# Reshaping a nanobody against a KH domain-containing protein

The target is a KH domain-containing protein from Verrucomicrobiota.

Target sequence: MDAPEALREFLTYVVANLIDHPQQASIAIGHNANGVLVFRVQLAPEDVKHVLGKNGMTASSIRSLLSAAAEKHGVRVNLKIGAVREAAEGDDEGLEAEPIRDSEKASADC

Starting nanobody, numbered sequentially along the chain: QVQLVESGGGLAKPGGSLRLSCVATGTSISTYNAGWYRQAPGKDRELVAEITRGGSAKYADSVKGRFTISRDDAKNAVYLQMSDLKSEDTAVYYCNIYPREYRAGIKITIHYWGQGTRVTVSS

Predicted structure:
Amino acid sequence: MDAPEALREFLTYVVANLIDHPQQASIAIGHNANGVLVFRVQLAPEDVKHVLGKNGMTASSIRSLLSAAAEKHGVRVNLKIGAVREAAEGDDEGLEAEPIRDSEKASADC
Amino acid sequence: QVQLVESGGGLAKPGGSLRLSCVATGTSISTYNAGWYRQAPGKDRELVAEITRGGSAKYADSVKGRFTISRDDAKNAVYLQMSDLKSEDTAVYYCNIYPREYRAGIKITIHYWGQGTRVTVSS
């Protein structure tokens, strides 16, 4: 199994089971300029807290598991979680894809 | 490992033409949508043109009528023909290919990017 594919499947499964509005959610995947595999999760605003959890503990657990699995395969990862309409993680040029609206209207990263 | 190599950038005069090429290795692009993006100094990266795997193209308003995106799946390549170049077209141009899929209702987009090719339009 391809490590990026396995990490994507894991993240997607977990997120899908935490949110109420999957049609408003998107996951964009790409490598930044430093070769880090970046997952950008965008969610309906009301779903953000479901993925973050109390005091951010759910997101922290997801990051820890994702990082541990990635390290086993020699892959560096970064997970970004935010609300739809706010792709304000613009600090990282290599990741910010600014897709034109597709028919599904998801924001995307590199 | 999927890699994209862009070429064809350079210096042009206003009204001139350039043809950008993007060649993919490590996968066949026939099942992917593709696009060209650009980023001018101090500005956000913006979509220039996009072409679906079925060959339908869309363009940013600022380049309609002047730029043409095309693909050649046999050569595993995506092209951007730029005509009637203006100083506003000065930017680094990036090739992007991306599958799109849905899992459990969630849209999944995997982006592969090239390193970019610089286009400078000046008199």
């Amino acid at each position: 199994m391809d490590a990026p594919e396995a990490l994507r499947e894991f993240l997607t499964y977990v997120v899908a089971n935490l949110i109420d509005h999957p049609q408003q959610a998107s996951i964009a995947i790409g490598h930044n300029a430093n070769g880090v595999l970046v997952f950008r999760v965008q969610l309906a605003p009301e779903d953000v807290k479901h993925v973050l959890g109390k005091n951010g503990m759910t997101a922290s657990s997801i990051r820890s598991l994702l990082s541990a699995a990635a390290e086993k395969h020699g892959v560096r990862v970064n997970l970004k979680i935010g609300a739809v309409r706010e792709a304000a993680e613009g600090d990282d040029e290599g990741l910010e894809a600014e897709p034109i609206r597709d028919s599904e209207k998801a924001s995307a990263d590199c | 490992q999927v890699q994209l190599v862009e070429s064809g950038g350079g210096l042009a005069k206003p009204g001139g033409s350039l043809r950008l090429s993007c060649v993919a290795t490590g996968t066949s692009i026939s099942t992917y949508n593709a696009g060209w993006y650009r980023q001018a100094p101090g500005k956000d990266r913006e979509l220039v043109a996009e072409i679906t795997r079925g060959g339908s193209a869309k363009y940013a308003d600022s380049v309609k009528g002047r730029f043409t995106i095309s693909r050649d799946d046999a050569k595993n390549a995506v092209y951007l023909q730029m005509s009637d170049l203006k100083s506003e077209d000065t930017a680094v141009y990036y090739c992007n290919i991306y599958p799109r899929e849905y899992r459990a209702g969630i849209k999944i987009t995997i982006h592969y990017w090239g390193q970019g090719t610089r286009v400078t339009v000046s008199s």

All structures and binding effects here are model predictions, and experiments might show something different.

## The CDR3 loop

Problem: Binder G105 grazes target P22 and Q23. What would you expect from G to L at position 105?

Solution: Expect weaker binding. No reliable pose emerges, so the contacts offer no explanation. The starting design remains the incumbent, the best so far.

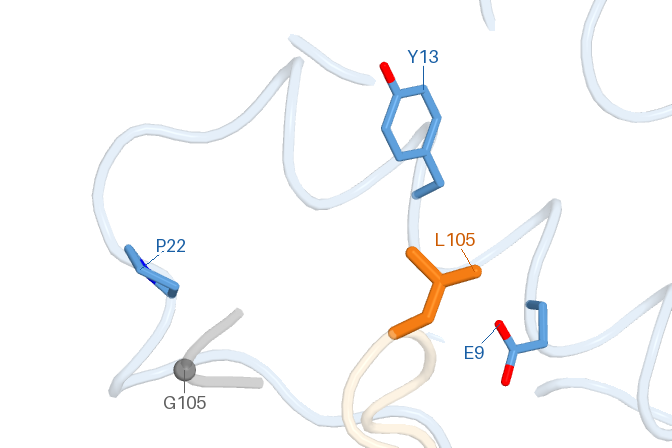
G to L at position 105, overlaid on the earlier pose, with the old side chain gray, the new one orange and target E9, Y13 and P22 blue. Dashes in these pictures mark polar contacts in a single prediction; the text counts only contacts that most of the models share.

Problem: Binder R100 has no stable target contact. How would you characterise R to S at position 100?

Solution: Predicted binding improves, and this variant becomes the incumbent. The pose shifts, but S100 also lacks stable contacts, leaving the gain unexplained.

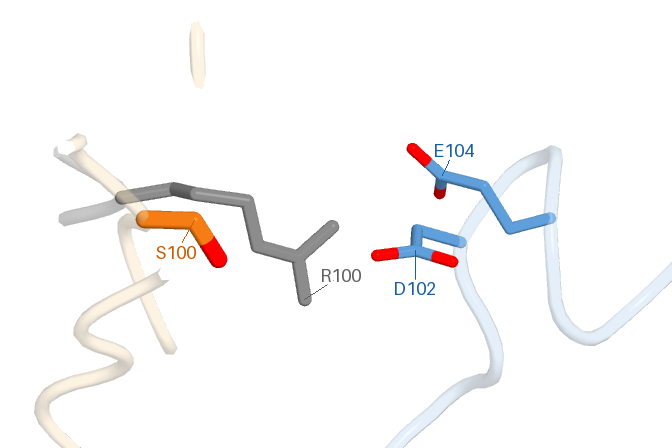
R to S at position 100, with target D102 and E104.

Problem: Binder P99 has no lasting contact, G105 grazes target P22 and Q23, and binder I110 rests against target R8. What do P to R at position 99, G to L at 105 and I to T at 110 together do to the interaction?

Solution: They tighten the modelled interaction, and all three carry forward. Binder L105 rests on target P22 and Q23, while binder R99 stays uninvolved. Target I29 meets binder I108 and, lightly, T110. Since L105 hurt earlier, its effect may depend on context, or the other replacements may outweigh it.

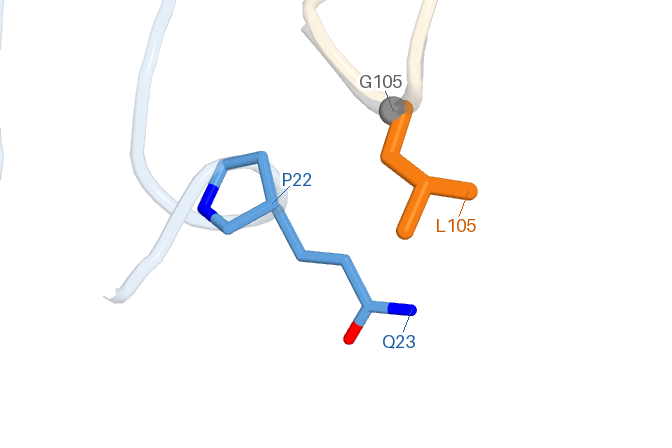
G to L at position 105, with target P22 and Q23.

## Along the target's strand

Problem: Binder K107 forms backbone hydrogen bonds with target A25 and I27 and touches S26. How does K to Y at position 107 alter recognition?

Solution: Predicted recognition worsens sharply, so the incumbent stays. Y107 keeps those contacts and adds target K105, but the pose moves: binder L105 loses target Q23, and binder I106 trades target P22 for V15. The ring may be unsettling its neighbours' packing.

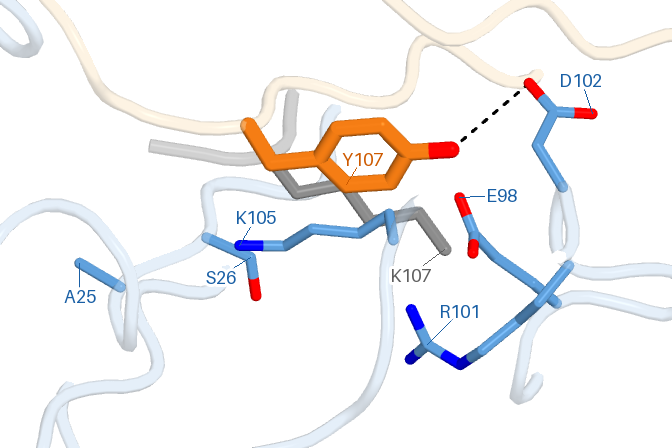
K to Y at position 107, with target A25, S26 and K105.

Problem: Binder L105 touches target P22 and Q23. Binder I106 nestles among target A16, I19, P22, A25, S26 and I27, and binder I108 meets target R8, I27 and I29. What would you expect from L to Q at position 105, I to S at 106 and I to F at 108?

Solution: Expect much weaker binding. The variant has no dependable pose and is dropped. Losing nonpolar packing at 106 is plausible as a cause, but the replacements cannot be separated.

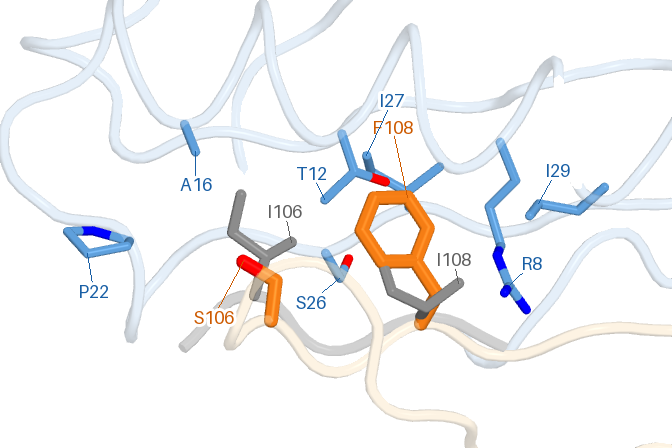
I to F at position 108 and I to S at 106, overlaid on the earlier pose, with target R8, A16, P22 and I27.

Problem: Binder K107 pairs with the target backbone at A25 and I27, as binder H111 does at I29. Binder I108 lies against target R8, I27 and I29. How would you characterise K to Q at position 107, I to Y at 108 and H to F at 111?

Solution: Predicted binding is severely impaired, and the incumbent stands. No convincing pose appears. An aromatic ring may crowd position 108, though either other replacement could contribute.

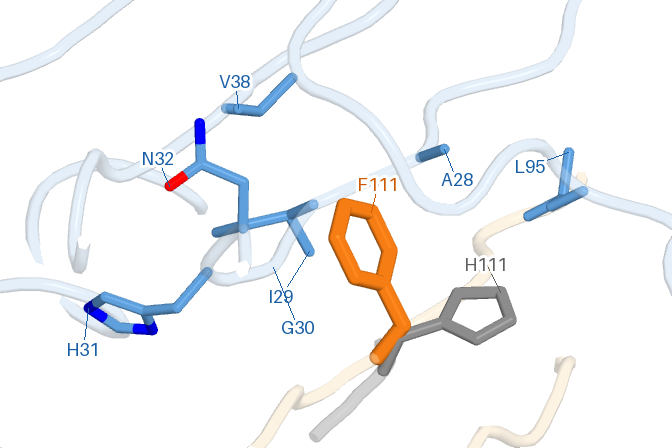
H to F at position 111, with target I29, G30 and H31.

Problem: Binder I108 sits against target R8, I27 and I29. What does I to S at position 108 alone do to the interaction?

Solution: It loosens the predicted interaction, so isoleucine stays. S108 keeps only target R8. In the shifted pose, binder I106 gains target T12, while binder K107 loses its bond to target A25 and its contact with S26. Small, polar serine probably cannot bridge the target's helix and strand as isoleucine does.

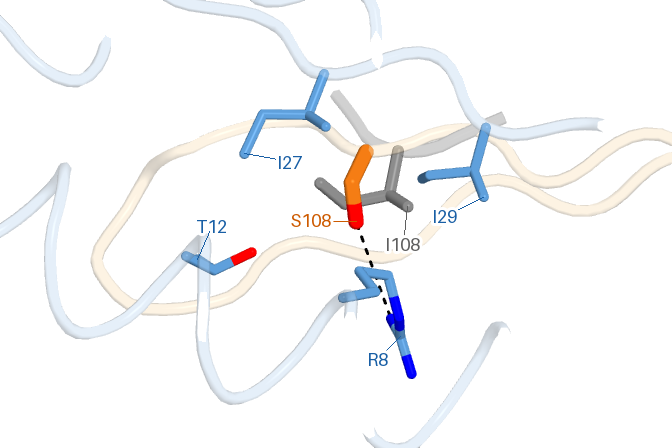
I to S at position 108, with target R8, T12, I27 and I29.

Problem: Binder I106 occupies the pocket formed by target A16, I19, P22 and A25 through I27. How does I to W at position 106 alter recognition?

Solution: Modelled recognition is far worse, and the variant is discarded. It cannot be placed reliably, perhaps because tryptophan's double ring is too bulky for the pocket.

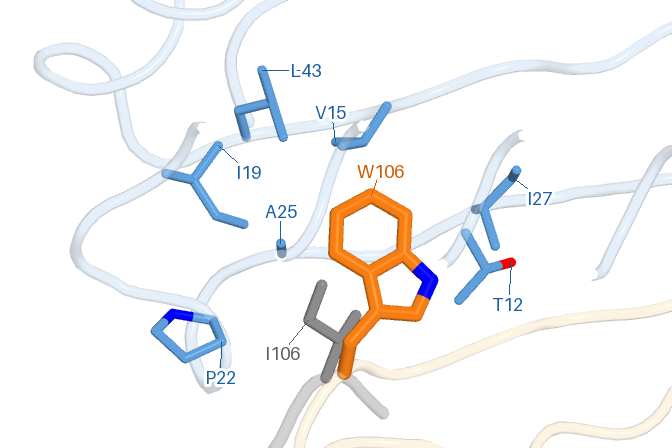
I to W at position 106, with target I19, P22, A25 and I27.

## Facing the target's helices

Problem: Binder R103 forms a salt bridge with target E9 but lies near the like charge of target R8. What would you expect from R to L at position 103?

Solution: Expect roughly unchanged binding, so the incumbent keeps arginine. L103 lies against target E9, T12 and Y13. As the pose shifts, binder A104 gains target Y13 and binder I106 gains target T12 and V15, while binder L105 and K107 lose target Q23 and S26, respectively. New packing and less repulsion may offset the lost salt bridge.

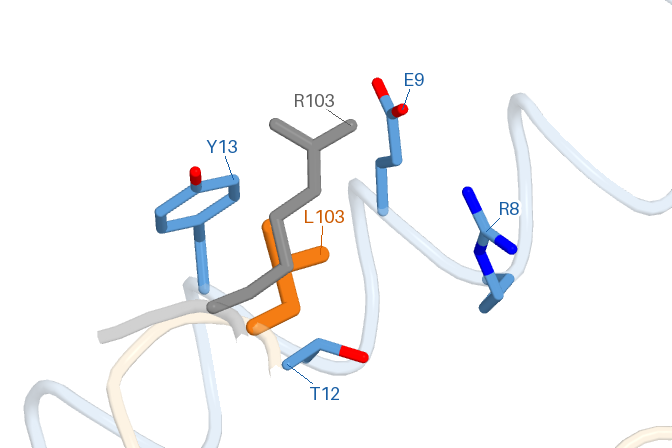
R to L at position 103, with target R8, E9, T12 and Y13.

Problem: Binder L105 rests on target P22 and Q23. How would you characterise L to P at position 105?

Solution: Computed binding is greatly impaired, and leucine stays. P105 touches target A16 and P22 in an altered pose. Binder I106 exchanges target I19 and P22 for V15, and binder K107 loses target S26. Proline's constrained backbone may pull I106 out of position.

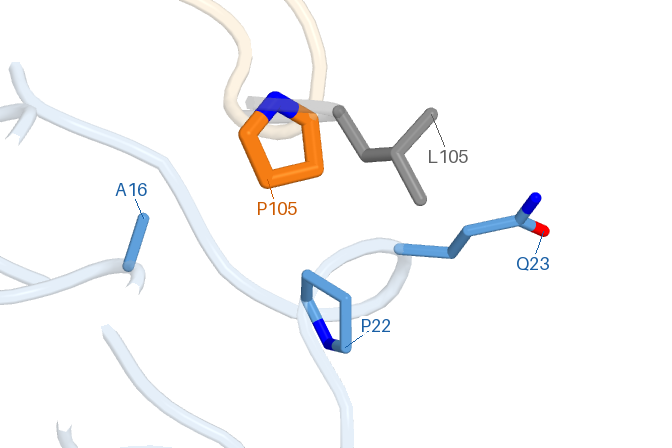
L to P at position 105, with target A16, P22 and Q23.

Problem: Binder A104 only brushes target A16 and P22. What does A to L at position 104 do to the interaction?

Solution: It tightens the predicted interaction greatly, giving a new incumbent. L104 settles against target Y13 and A16, probably covering nonpolar helix surface that alanine is too short to bury. The pose shifts, and target H31 gains backbone hydrogen bonds with binder H111 and W113, plus contact with Y112. Binder L105 and I108 give up target Q23 and I29, respectively.

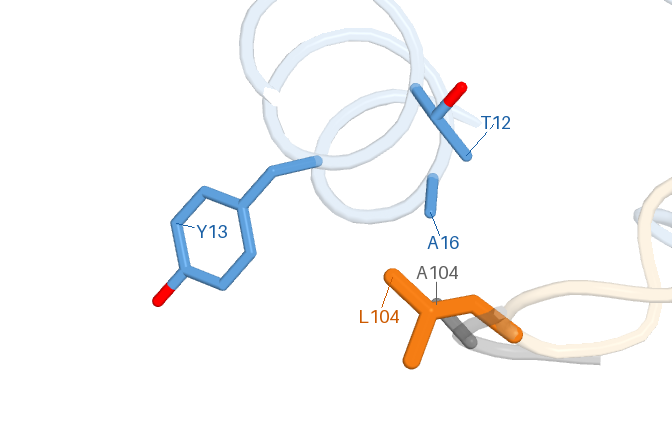
A to L at position 104, with target T12, Y13 and A16.

Problem: Binder L105 now touches only target P22. How does L to F at position 105 alter recognition?

Solution: Predicted recognition is essentially unchanged, and the incumbent remains. F105 also rests on target P22, suggesting that the ring fits but adds little.

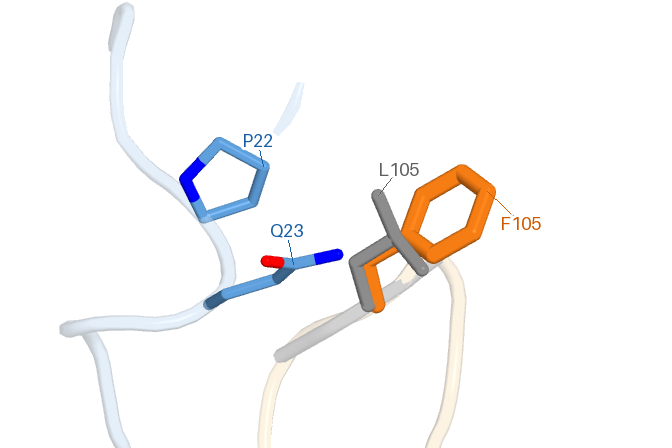
L to F at position 105, with target P22 and Q23.

Problem: Binder L104 covers target Y13 and A16, while binder L105 and Y112 meet target P22 and H31, respectively. What would you expect from L to I at position 104, L to P at 105 and Y to E at 112?

Solution: Expect far weaker binding, so none is kept. There is no trustworthy pose. Proline is a suspect because it hurt on its own, but the others may share the blame.

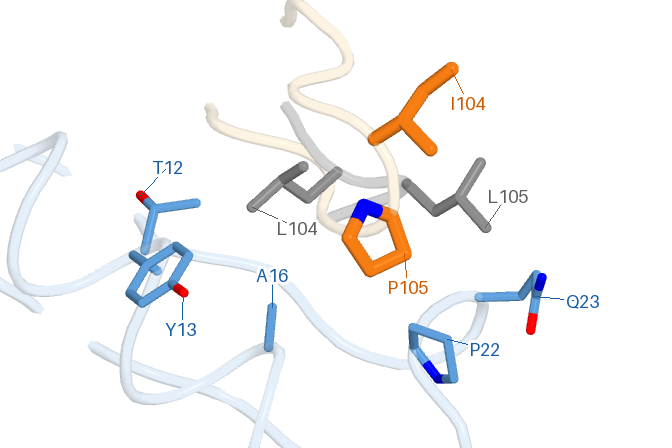
L to P at position 105 and L to I at 104, with target Y13, A16 and P22.

## The flanks and centre of CDR3

Problem: Binder Y98 makes no persistent target contact. How would you characterise Y to T at position 98?

Solution: Predicted binding is impaired, and tyrosine stays. T98 makes no persistent contact either, yet the pose moves. Binder R99 forms a salt bridge with target E5 while nearing the like-charged R8, and binder I108 swaps target I27 for I29. The backbone bonds to target H31 disappear. Y98 may therefore support the loop's shape.

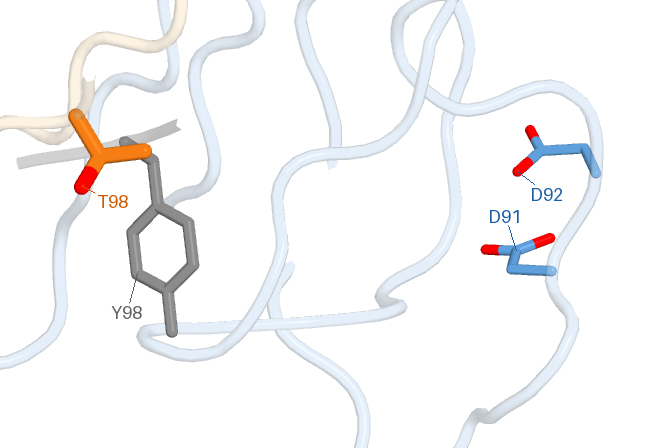
Y to T at position 98, with target D91 and D92.

Problem: Binder I106 still contacts target A16, I19, P22 and A25 through I27. What does I to V at position 106 do to the interaction?

Solution: It loosens the modelled interaction and is not adopted. V106 loses only target I19, but binder H111, Y112 and W113 also let go of target H31. Valine, one carbon smaller, seems to underfill the pocket.

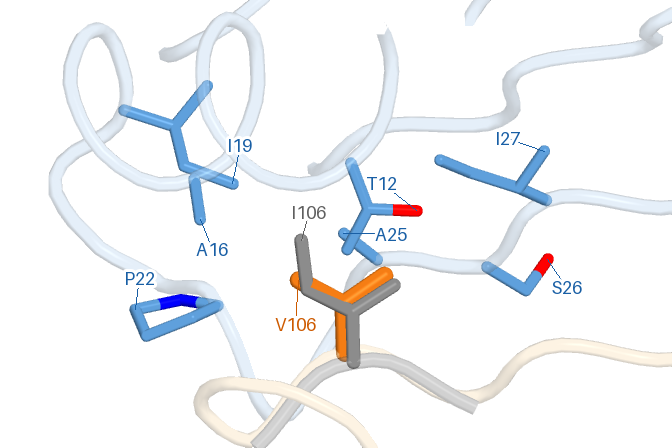
I to V at position 106, with target A16, I19, P22 and I27.

Problem: Binder E101 forms a salt bridge with target R8, binder I108 touches target R8 and I27, and binder Y112 leans on target H31. How do E to H at position 101, I to L at 108 and Y to N at 112 alter recognition?

Solution: Predicted recognition worsens drastically, and the incumbent holds. No reliable pose results. Removing the negative charge beside target R8 may matter, but this variant does not isolate it.

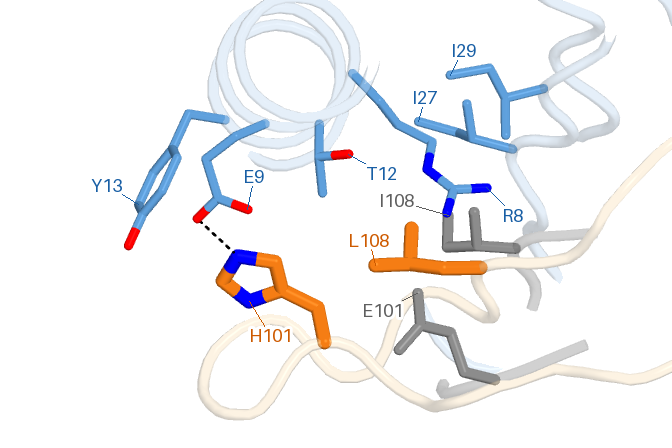
I to L at position 108 and E to H at 101, with target R8, E9 and I27.

## The whole interface

The best design carries R99, S100, L104, L105 and T110. It is predicted to bind far better than the start, with a confidently modelled interface.

Final sequence: QVQLVESGGGLAKPGGSLRLSCVATGTSISTYNAGWYRQAPGKDRELVAEITRGGSAKYADSVKGRFTISRDDAKNAVYLQMSDLKSEDTAVYYCNIYRSEYRLLIKITTHYWGQGTRVTVSS

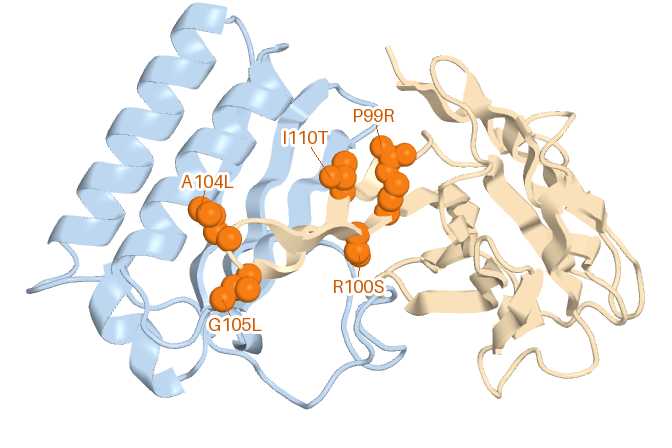
The final complex, with the target pale blue, the binder pale orange and side chains that differ from the start as orange spheres.

The predictions favour a CDR3 that runs alongside the target's strand, with binder K107, T109, H111 and framework W113 hydrogen bonding to the target backbone across A25, I27, I29 and H31.

They also favour well-sized aliphatic side chains: leucine at 104 against target Y13 and A16, isoleucine at 106 reaching target I19, and isoleucine at 108 between target R8 and I27. Position 105 accepts leucine or phenylalanine against target P22 in the later designs. Binder E101 and R103 pair with target R8 and E9, although leucine does about as well at 103.

The predictions argue against proline at 105, valine or tryptophan at 106, tyrosine at 107 and serine at 108. Aromatics at 108 look doubtful too, though they appear only alongside other replacements. Tyrosine is favoured over threonine at 98, even though neither steadily touches the target.